The target is the bacterial UPF0235 protein azo3464.

Target sequence: MADWVREAADGSLTLTLHIQPGARQTGFAGLHGEAMKIRLAAPPVDGKANAALCAFLADFCEVPKSAVTLVSGETSRAKRVRVETKTPGLAGRLRALG

Starting nanobody, numbered sequentially along the chain: EVQLQASGGGLVQAGGSLRLSCAASGRIFRFFTMAWFRQAPGKEREFVTAINRYGDGTSYTDSVKGRFTISRDNAKNTVYLEMNSLKPEDTAVYYCATWLGTGPVDDLRLDDFLYWGQGTQVTVSS

Here is the predicted structure of the unmutated complex.
Amino acid sequence: MADWVREAADGSLTLTLHIQPGARQTGFAGLHGEAMKIRLAAPPVDGKANAALCAFLADFCEVPKSAVTLVSGETSRAKRVRVETKTPGLAGRLRALG
Amino acid sequence: EVQLQASGGGLVQAGGSLRLSCAASGRIFRFFTMAWFRQAPGKEREFVTAINRYGDGTSYTDSVKGRFTISRDNAKNTVYLEMNSLKPEDTAVYYCATWLGTGPVDDLRLDDFLYWGQGTQVTVSS
Repeated sequence: MADWVREAADGSLTLTLHIQPGARQTGFAGLHGEAMKIRLAAPPVDGKANAALCAFLADFCEVPKSAVTLVSGETSRAKRVRVETKTPGLAGRLRALG
Repeated sequence: EVQLQASGGGLVQAGGSLRLSCAASGRIFRFFTMAWFRQAPGKEREFVTAINRYGDGTSYTDSVKGRFTISRDNAKNTVYLEMNSLKPEDTAVYYCATWLGTGPVDDLRLDDFLYWGQGTQVTVSS
């Protein structure tokens, strides 16, 4: 069972993602191995994709942009992102996507 | 796992009305942009209408504007399509689908949608 969503004791989530930039529309695209694939409508250039990814996740999860930080994979399609949240059940809802 | 069930299709005379429902399983429904597509015999599946996850942004293909209305009830995990003034050219299998993005709903295409329901047949006789 792929577990692309990990919960920390403080309630924050760490998401394991596979990123496909240069897409026409941004959205989740289903599991890719142990990761969740996200297509990004952003160029594959110099952190613009990273900023678009964090903005998308903040909007989707309904948290402030400051609550979403890239943990690893600044120059890689394989990324980990932390989401700080107090929303009950968000981890389970995200896991249901894949 | 996300599952979508479309229902409410049937046979109706031109000028008539139908209401389609698309029920989503699971508690993630309110995160989804939902859409209806249709496919007439011998034609490609085409976009009909979409509604954003908040219910305040909608889009319609030109041929159904003023006749069809999309709405959603997030408490029931259901999207509705009210179809009025039906025409024989509305005959098709209607599919509901989800897009797991957050952008505007006015430029969505078939390949943006990840989960699809089984279709429901709408037949409009002259």

The structures and the shifts in binding described here are all computed predictions, not measurements.

The first variant makes the change Leu100Asn in the nanobody's CDR3, and predicted affinity is lower than for the starting design. Leu100 packs against the target's Phe28 and Leu97, while its backbone hydrogen-bonds to that of Phe28. With asparagine, no reliable binding pose emerges. A polar amide is probably a poor partner for these hydrophobic side chains.

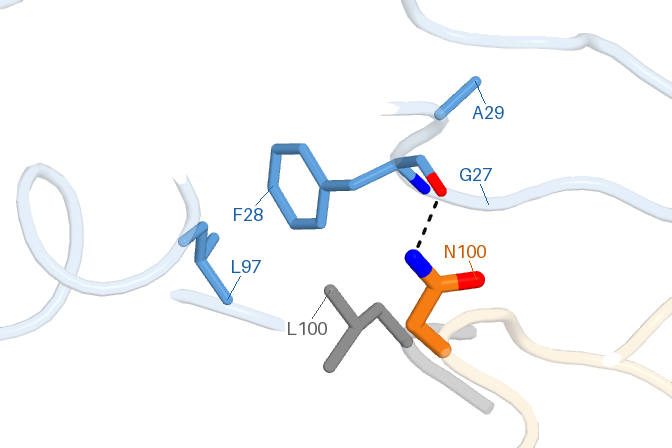
Leu100Asn beside target Gly27, Phe28, Ala29 and Leu97, with the old side chain in gray, the new one in orange and target residues in blue. Only one of the repeated predictions is pictured each time, with dashes for its possible hydrogen bonds; the text counts only contacts that most of the models share.

Arg53Ser in CDR2, together with Leu108Gly in CDR3, lowers predicted affinity. Arg53 forms a salt bridge with the target's Asp59, hydrogen-bonds to the backbone of Asp59 and Phe60, and leans on Phe60. Leu108 rests against target Gln25. Both replacements remove most or all of a side chain, but the variant cannot be placed with confidence, and either change could be responsible.

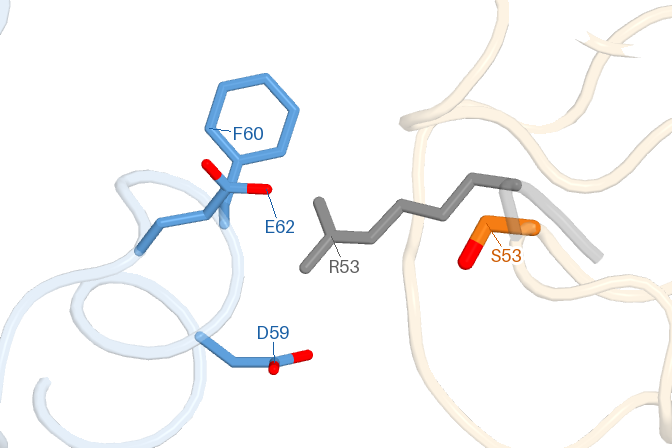
Arg53Ser near target Asp59, Phe60 and Glu62.

Pairing Phe31Ser in CDR1 with Arg53Tyr gives lower predicted affinity. Phe31 lies against the target's Phe60 and Arg93, a broad contact that serine is too small to reproduce, and tyrosine lacks the charge that pairs Arg53 with target Asp59. The pose becomes uncertain, and the two effects cannot be separated.

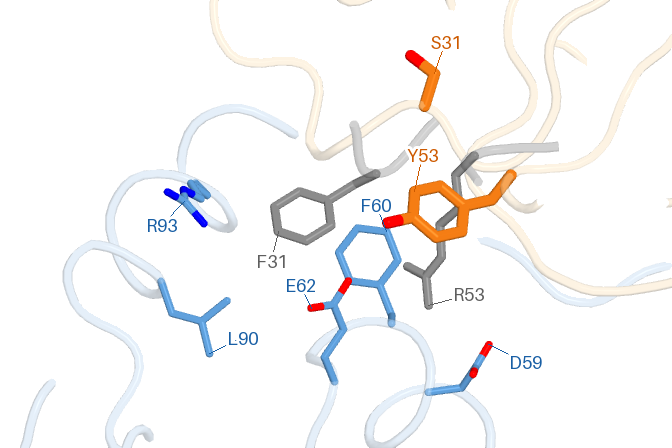
Phe31Ser and Arg53Tyr with target Asp59, Phe60, Glu62, Leu90 and Arg93.

With Arg30Glu in CDR1 and Gly101Leu in CDR3, predicted affinity is lower. Arg30 sits near the target's like-charged Arg93, so reversing its charge might seem helpful. Gly101, however, only grazes target Thr26, Gly27 and Phe56, and there may be little room for leucine. No dependable pose is available to show which change matters.

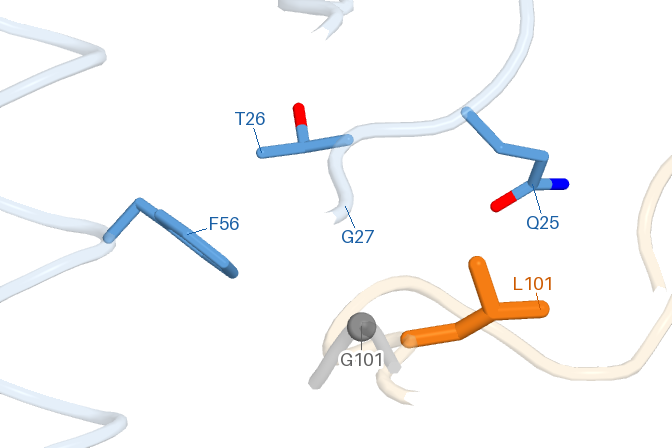
Gly101Leu beside target Gln25, Thr26, Gly27 and Phe56.

Tyr115Phe, at the end of CDR3, leaves predicted affinity about the same. Tyrosine hydrogen-bonds to the backbone of target Leu97, whereas phenylalanine, lacking the hydroxyl, packs against that residue. Elsewhere, the nanobody's Pro104 gains a backbone hydrogen bond to target Gln25, and its Thr102 loses a bond to target Asp59. These exchanges appear to balance, and the starting design remains the current lead.

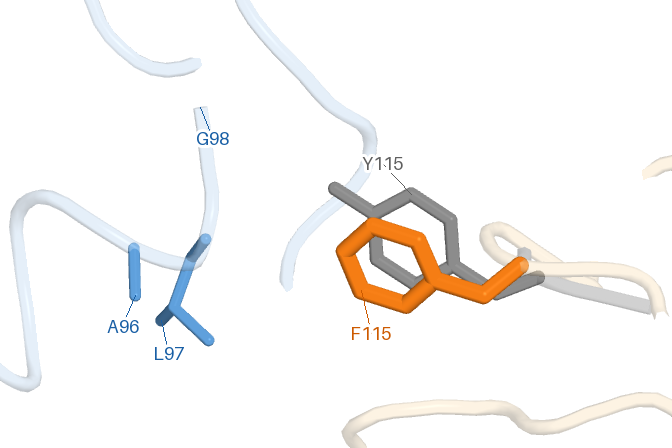
Tyr115Phe next to target Ala96, Leu97 and Gly98.

For Trp99Asn in CDR3, predicted affinity is much higher. Tryptophan presses on the target's Gln25, while asparagine only brushes Gln25, Gly27 and Phe28. The gains lie elsewhere: the nanobody's Phe32 now packs on target Phe28 and Phe60, and its Asp112 on target Arg24, although Leu100 and Tyr115 lose their contacts with target Leu97. Removing the bulky indole plausibly lets neighboring side chains settle against the target. This variant becomes the current lead.

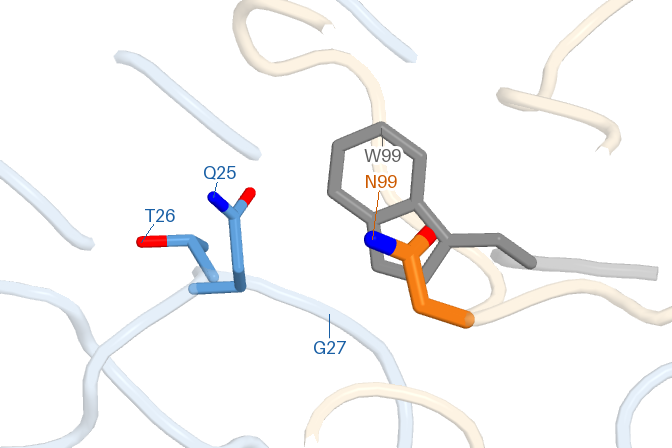
Trp99Asn with target Gln25, Thr26 and Gly27.

Leu100Tyr has lower predicted affinity than the current lead. The ring reaches the target's Phe60 and Leu97 as well as Phe28, but the backbone hydrogen bond to Phe28 disappears. In CDR1, Ile28 leaves target Leu97 and Phe31 leaves target Phe60, despite new contacts from Arg30 and Thr33. A larger side chain seems to gain its own packing at the expense of backbone pairing and its neighbors' fit.

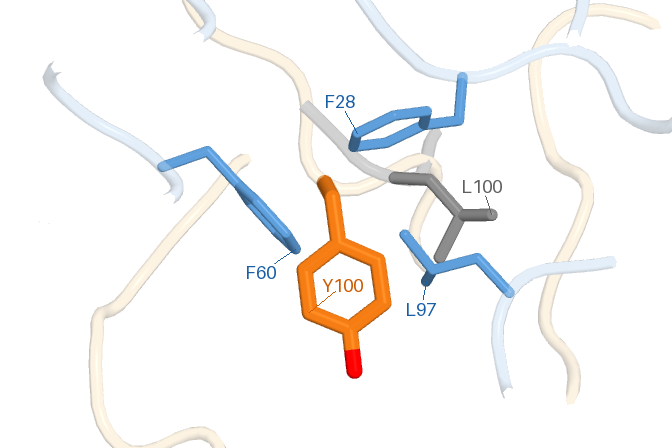
Tyr100 and the leucine it replaces, among target Phe28, Phe60 and Leu97.

Predicted affinity is essentially unchanged by Tyr54Leu in CDR2. Tyr54 only skims the target's Asp59, and leucine makes no lasting contact. The adjacent Arg53 loses its hydrogen bond to the Asp59 backbone at no evident cost. Position 54 appears peripheral, and the current lead keeps its tyrosine.

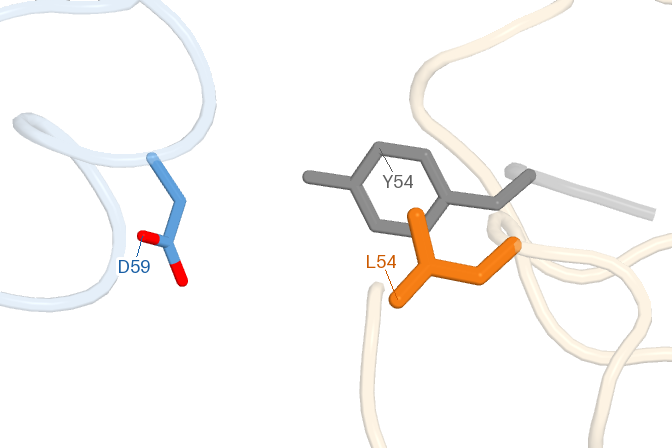
Tyr54Leu near target Asp59.

Combining Phe32Asn in CDR1 with Gly101Leu makes predicted affinity much lower. Phe32 nestles among the target's Phe28, Phe60 and Leu97, a hydrophobic cluster ill suited to asparagine. Leucine meanwhile adds bulk where glycine lies close to the target strand. The variant finds no convincing pose, and although lost aromatic packing is a plausible cause, it is not tested alone.

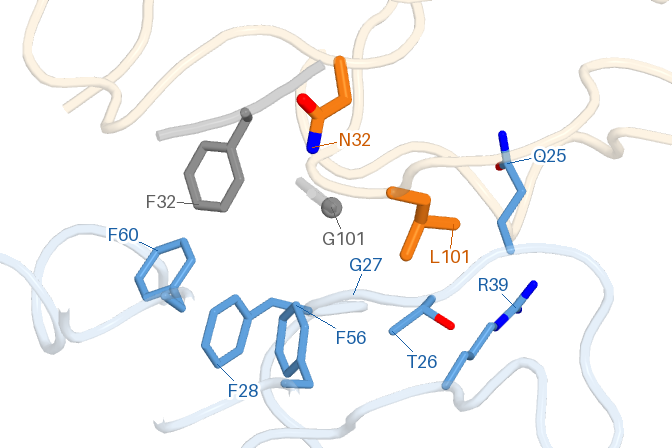
Gly101Leu and Phe32Asn with target Gln25, Thr26, Gly27, Phe28, Arg39, Phe56 and Phe60.

Asn99Val lowers predicted affinity. Valine packs on the target's Gln25, which asparagine hardly reaches, and the nanobody's Thr102 and Pro104 gain backbone hydrogen bonds to target Thr26 and Gln25, respectively. Against this, its Arg53 and Thr102 lose hydrogen bonds to target Asp59, and its Ile28 slips off target Leu97. Position 99 seems to influence how the whole nanobody sits, so its own contact is a poor guide.

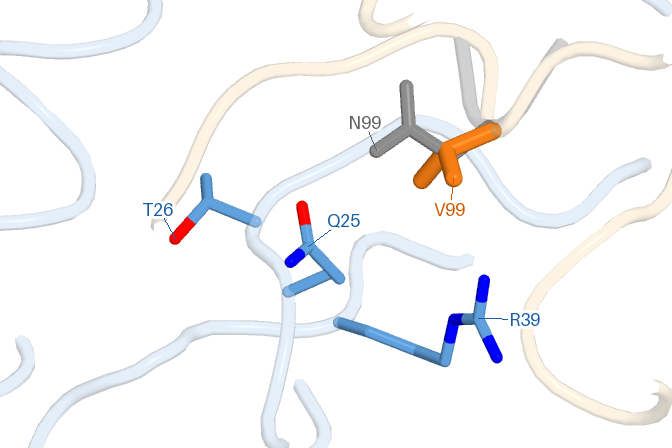
Asn99Val beside target Gln25, Thr26 and Arg39.

Predicted affinity is far lower with Asp112Ser in CDR3. Asp112 forms a salt bridge with the target's Arg24 and packs against both Arg24 and Gln25. Serine is shorter and neutral, and the pose is no longer well defined. Because this change comes alone, it points to the acidic side chain as an important anchor on the target loop.

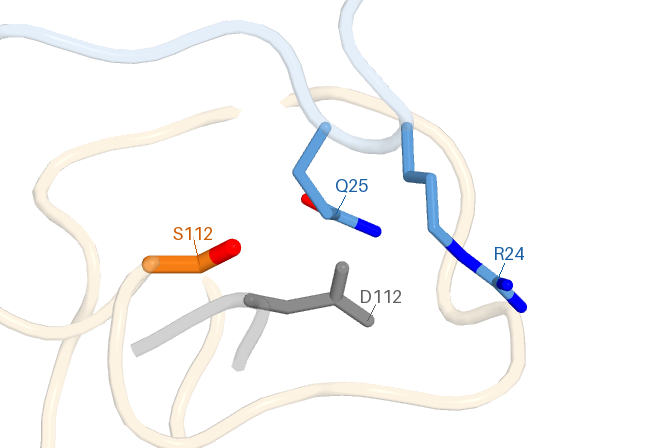
Asp112Ser with target Arg24 and Gln25.

The CDR3 change Arg109Leu gives lower predicted affinity. Arg109 packs on the target's Arg24 despite their shared positive charge. Leucine keeps the packing and removes the apparent repulsion, so the contacts do not explain the loss.

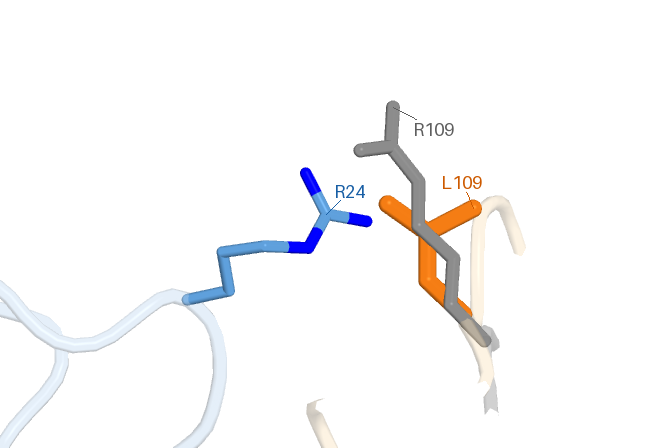
Arg109Leu next to target Arg24.

When Ile28Thr is made in CDR1, predicted affinity is lower. Isoleucine lies against Arg93 and Leu97 on a target helix, while the smaller, more polar threonine scarcely reaches either. Both side chains branch at the beta carbon, which suggests that nonpolar bulk is what counts here.

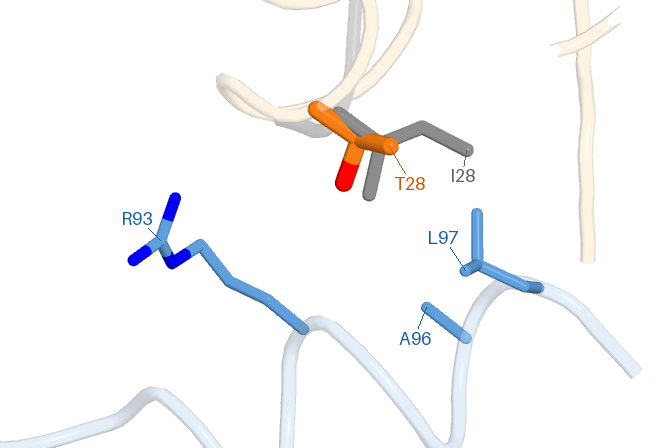
Ile28Thr facing target Arg93, Ala96 and Leu97.

Arg53Phe with Tyr115Glu yields much lower predicted affinity. In the current lead, Arg53 forms salt bridges with the target's Asp59 and Glu62 and hydrogen-bonds to the Asp59 backbone. Tyr115 packs on target Ala29 and bonds to the backbone of target Gly30. One change removes a complementary charge, and the other replaces a ring with an acid. No trustworthy pose results, and their separate contributions are unknown.

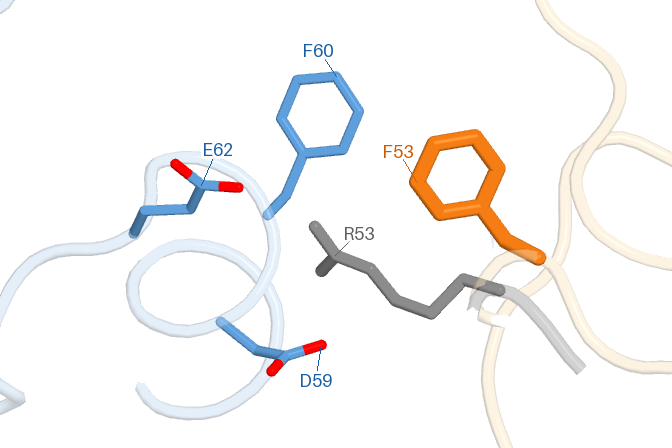
Arg53Phe near target Asp59, Phe60 and Glu62.

Gly101Leu and Thr102Arg, side by side in CDR3, lower predicted affinity. Threonine hydrogen-bonds to the target's Asp59. Arginine instead forms a salt bridge with it, packs on target Phe56 and pairs backbone to backbone with target Thr26. Leu101 is accommodated but makes only glancing contact. Despite further gains from Leu100, Pro104 and Tyr115, the nanobody's Phe32 comes away from target Phe28 and Phe60, and its Ile28 from target Leu97. That lost hydrophobic packing may outweigh the new bonds, though it cannot be assigned to either change.

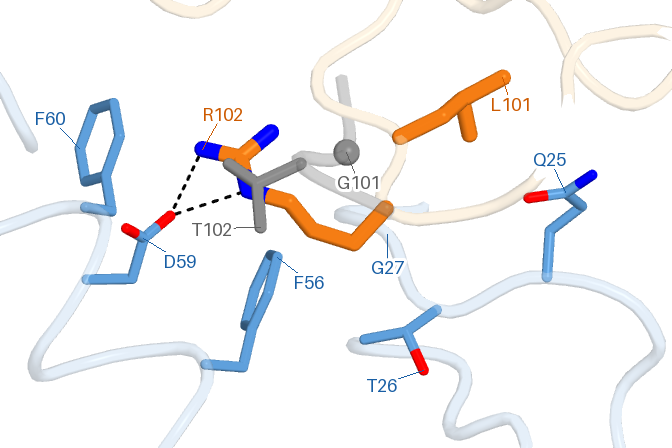
Thr102Arg and Gly101Leu with target Gln25, Thr26, Gly27, Phe56, Asp59 and Phe60.

With Arg109Trp, predicted affinity is far lower. Tryptophan still packs on the target's Arg24, but the nanobody's Asp107 loses its backbone hydrogen bond to that residue, and Asp112 no longer packs against it. The large ring may disturb the fit around Arg24. Since leucine also fares worse, arginine may help organize this acidic stretch of CDR3 in a way that neither hydrophobic residue can.

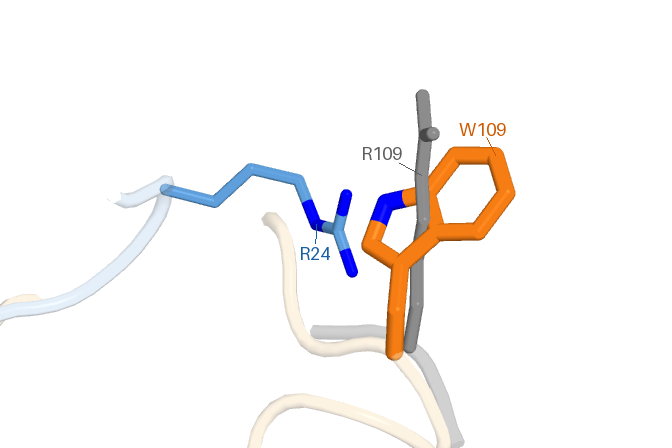
Arg109Trp beside target Arg24.

Asn99Pro together with Thr102Ile gives higher predicted affinity. Proline packs on the target's Gln25. Isoleucine gives up threonine's hydrogen bond to target Asp59, but packs on Phe56 and uses its backbone to bond with Gln25 and the backbone of Thr26. CDR1 also shifts: Phe31 leaves target Arg93 and gains Phe56 and Asp59, Thr33 bonds to target Gln25, and Arg30 loses both a salt bridge to target Glu62 and its proximity to Arg93. Proline's rigidity and isoleucine's packing may together hold CDR3 along the target strand, but neither is isolated. Both changes are carried into the new current lead.

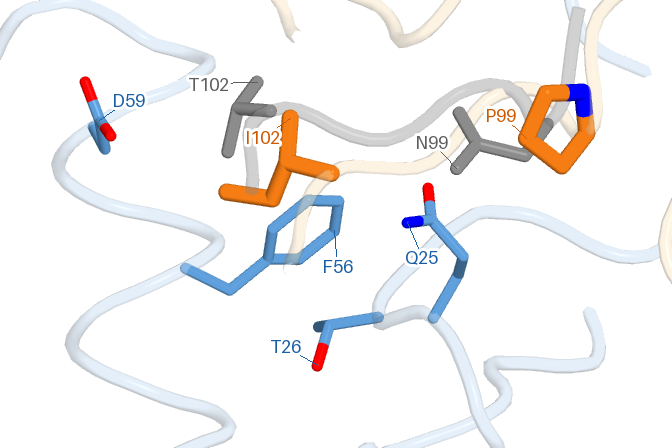
Thr102Ile and Asn99Pro with target Gln25, Thr26, Phe56 and Asp59.

Ile102Leu makes predicted affinity much lower. Leucine packs on the target's Phe56 and Asp59, but the backbone hydrogen bonds to Gln25 and Thr26 are gone. The nanobody's Phe31 moves from target Phe56 and Asp59 to Glu62 and Arg93, and its Thr33 loses the bond to Gln25. The two residues are isomers, so shape is the likely cause: isoleucine's beta branch favors an extended backbone suited to strand pairing.

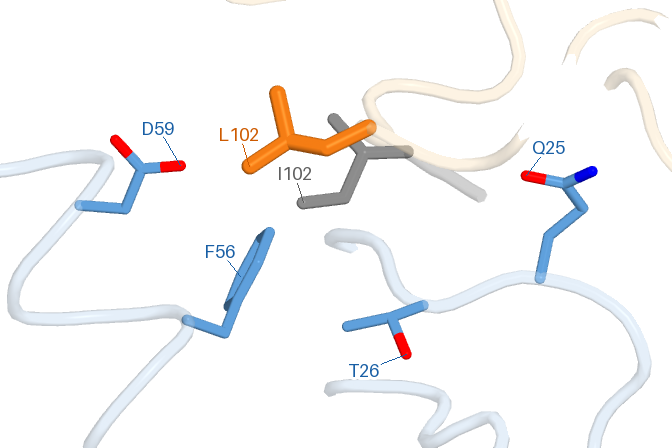
Ile102Leu among target Gln25, Thr26, Phe56 and Asp59.

For Ile102Val, predicted affinity is about level with the current lead. Valine preserves the packing on target Phe56 and the backbone hydrogen bonds to target Gln25 and Thr26. This supports the inference that a nonpolar, beta-branched side chain matters more than isoleucine's extra carbon. Isoleucine is retained.

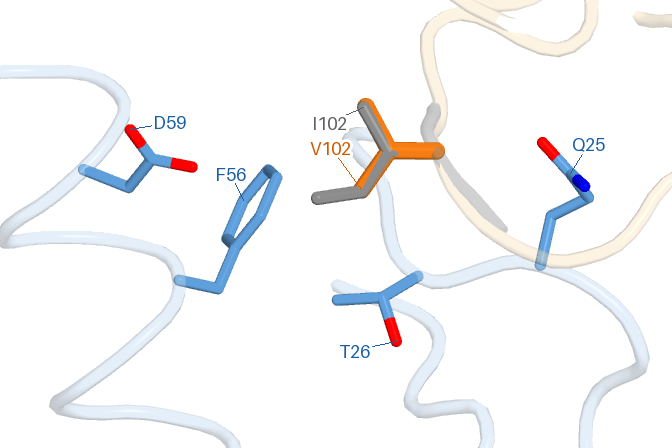
Ile102Val among target Gln25, Thr26, Phe56 and Asp59.

The best design overall carries Trp99Pro and Thr102Ile relative to the start. Its predicted affinity is much higher than that of the starting nanobody, and its modelled interface is moderately confident.

Final sequence: EVQLQASGGGLVQAGGSLRLSCAASGRIFRFFTMAWFRQAPGKEREFVTAINRYGDGTSYTDSVKGRFTISRDNAKNTVYLEMNSLKPEDTAVYYCATPLGIGPVDDLRLDDFLYWGQGTQVTVSS

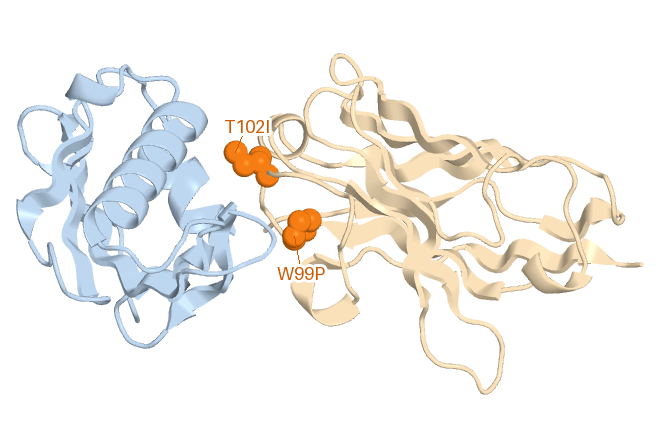
The whole final complex, with the target in pale blue, the nanobody in pale orange and the side chains that differ from the start as orange spheres.

Against this target, the predictions favor a CDR3 that hydrogen-bonds through its backbone to the target's Gln25, Thr26 and Phe28. Nanobody position 100 does better with leucine than with asparagine or tyrosine. At 99, asparagine outperforms tryptophan and valine, and the best combination is proline there with isoleucine or valine at 102, packed on target Phe56. Leucine at 102 is to be avoided. Glycine is the cautious choice at 101, although its replacement is only tested alongside other changes.

The predictions also favor nonpolar cover for the target's Phe28, Phe56, Phe60 and Leu97, supplied largely by the nanobody's Ile28, Phe31 and Phe32. Of these, only Ile28 is tested alone. Around this patch, the preferred charges are Asp112 against target Arg24, Arg109 beside it in preference to a hydrophobic residue, and, on less direct evidence, Arg53 against target Asp59. Conservative changes at 54 and 115 appear tolerated. Added bulk or extra contacts tend to be disfavored when they cost backbone pairing or the hydrophobic packing of CDR1.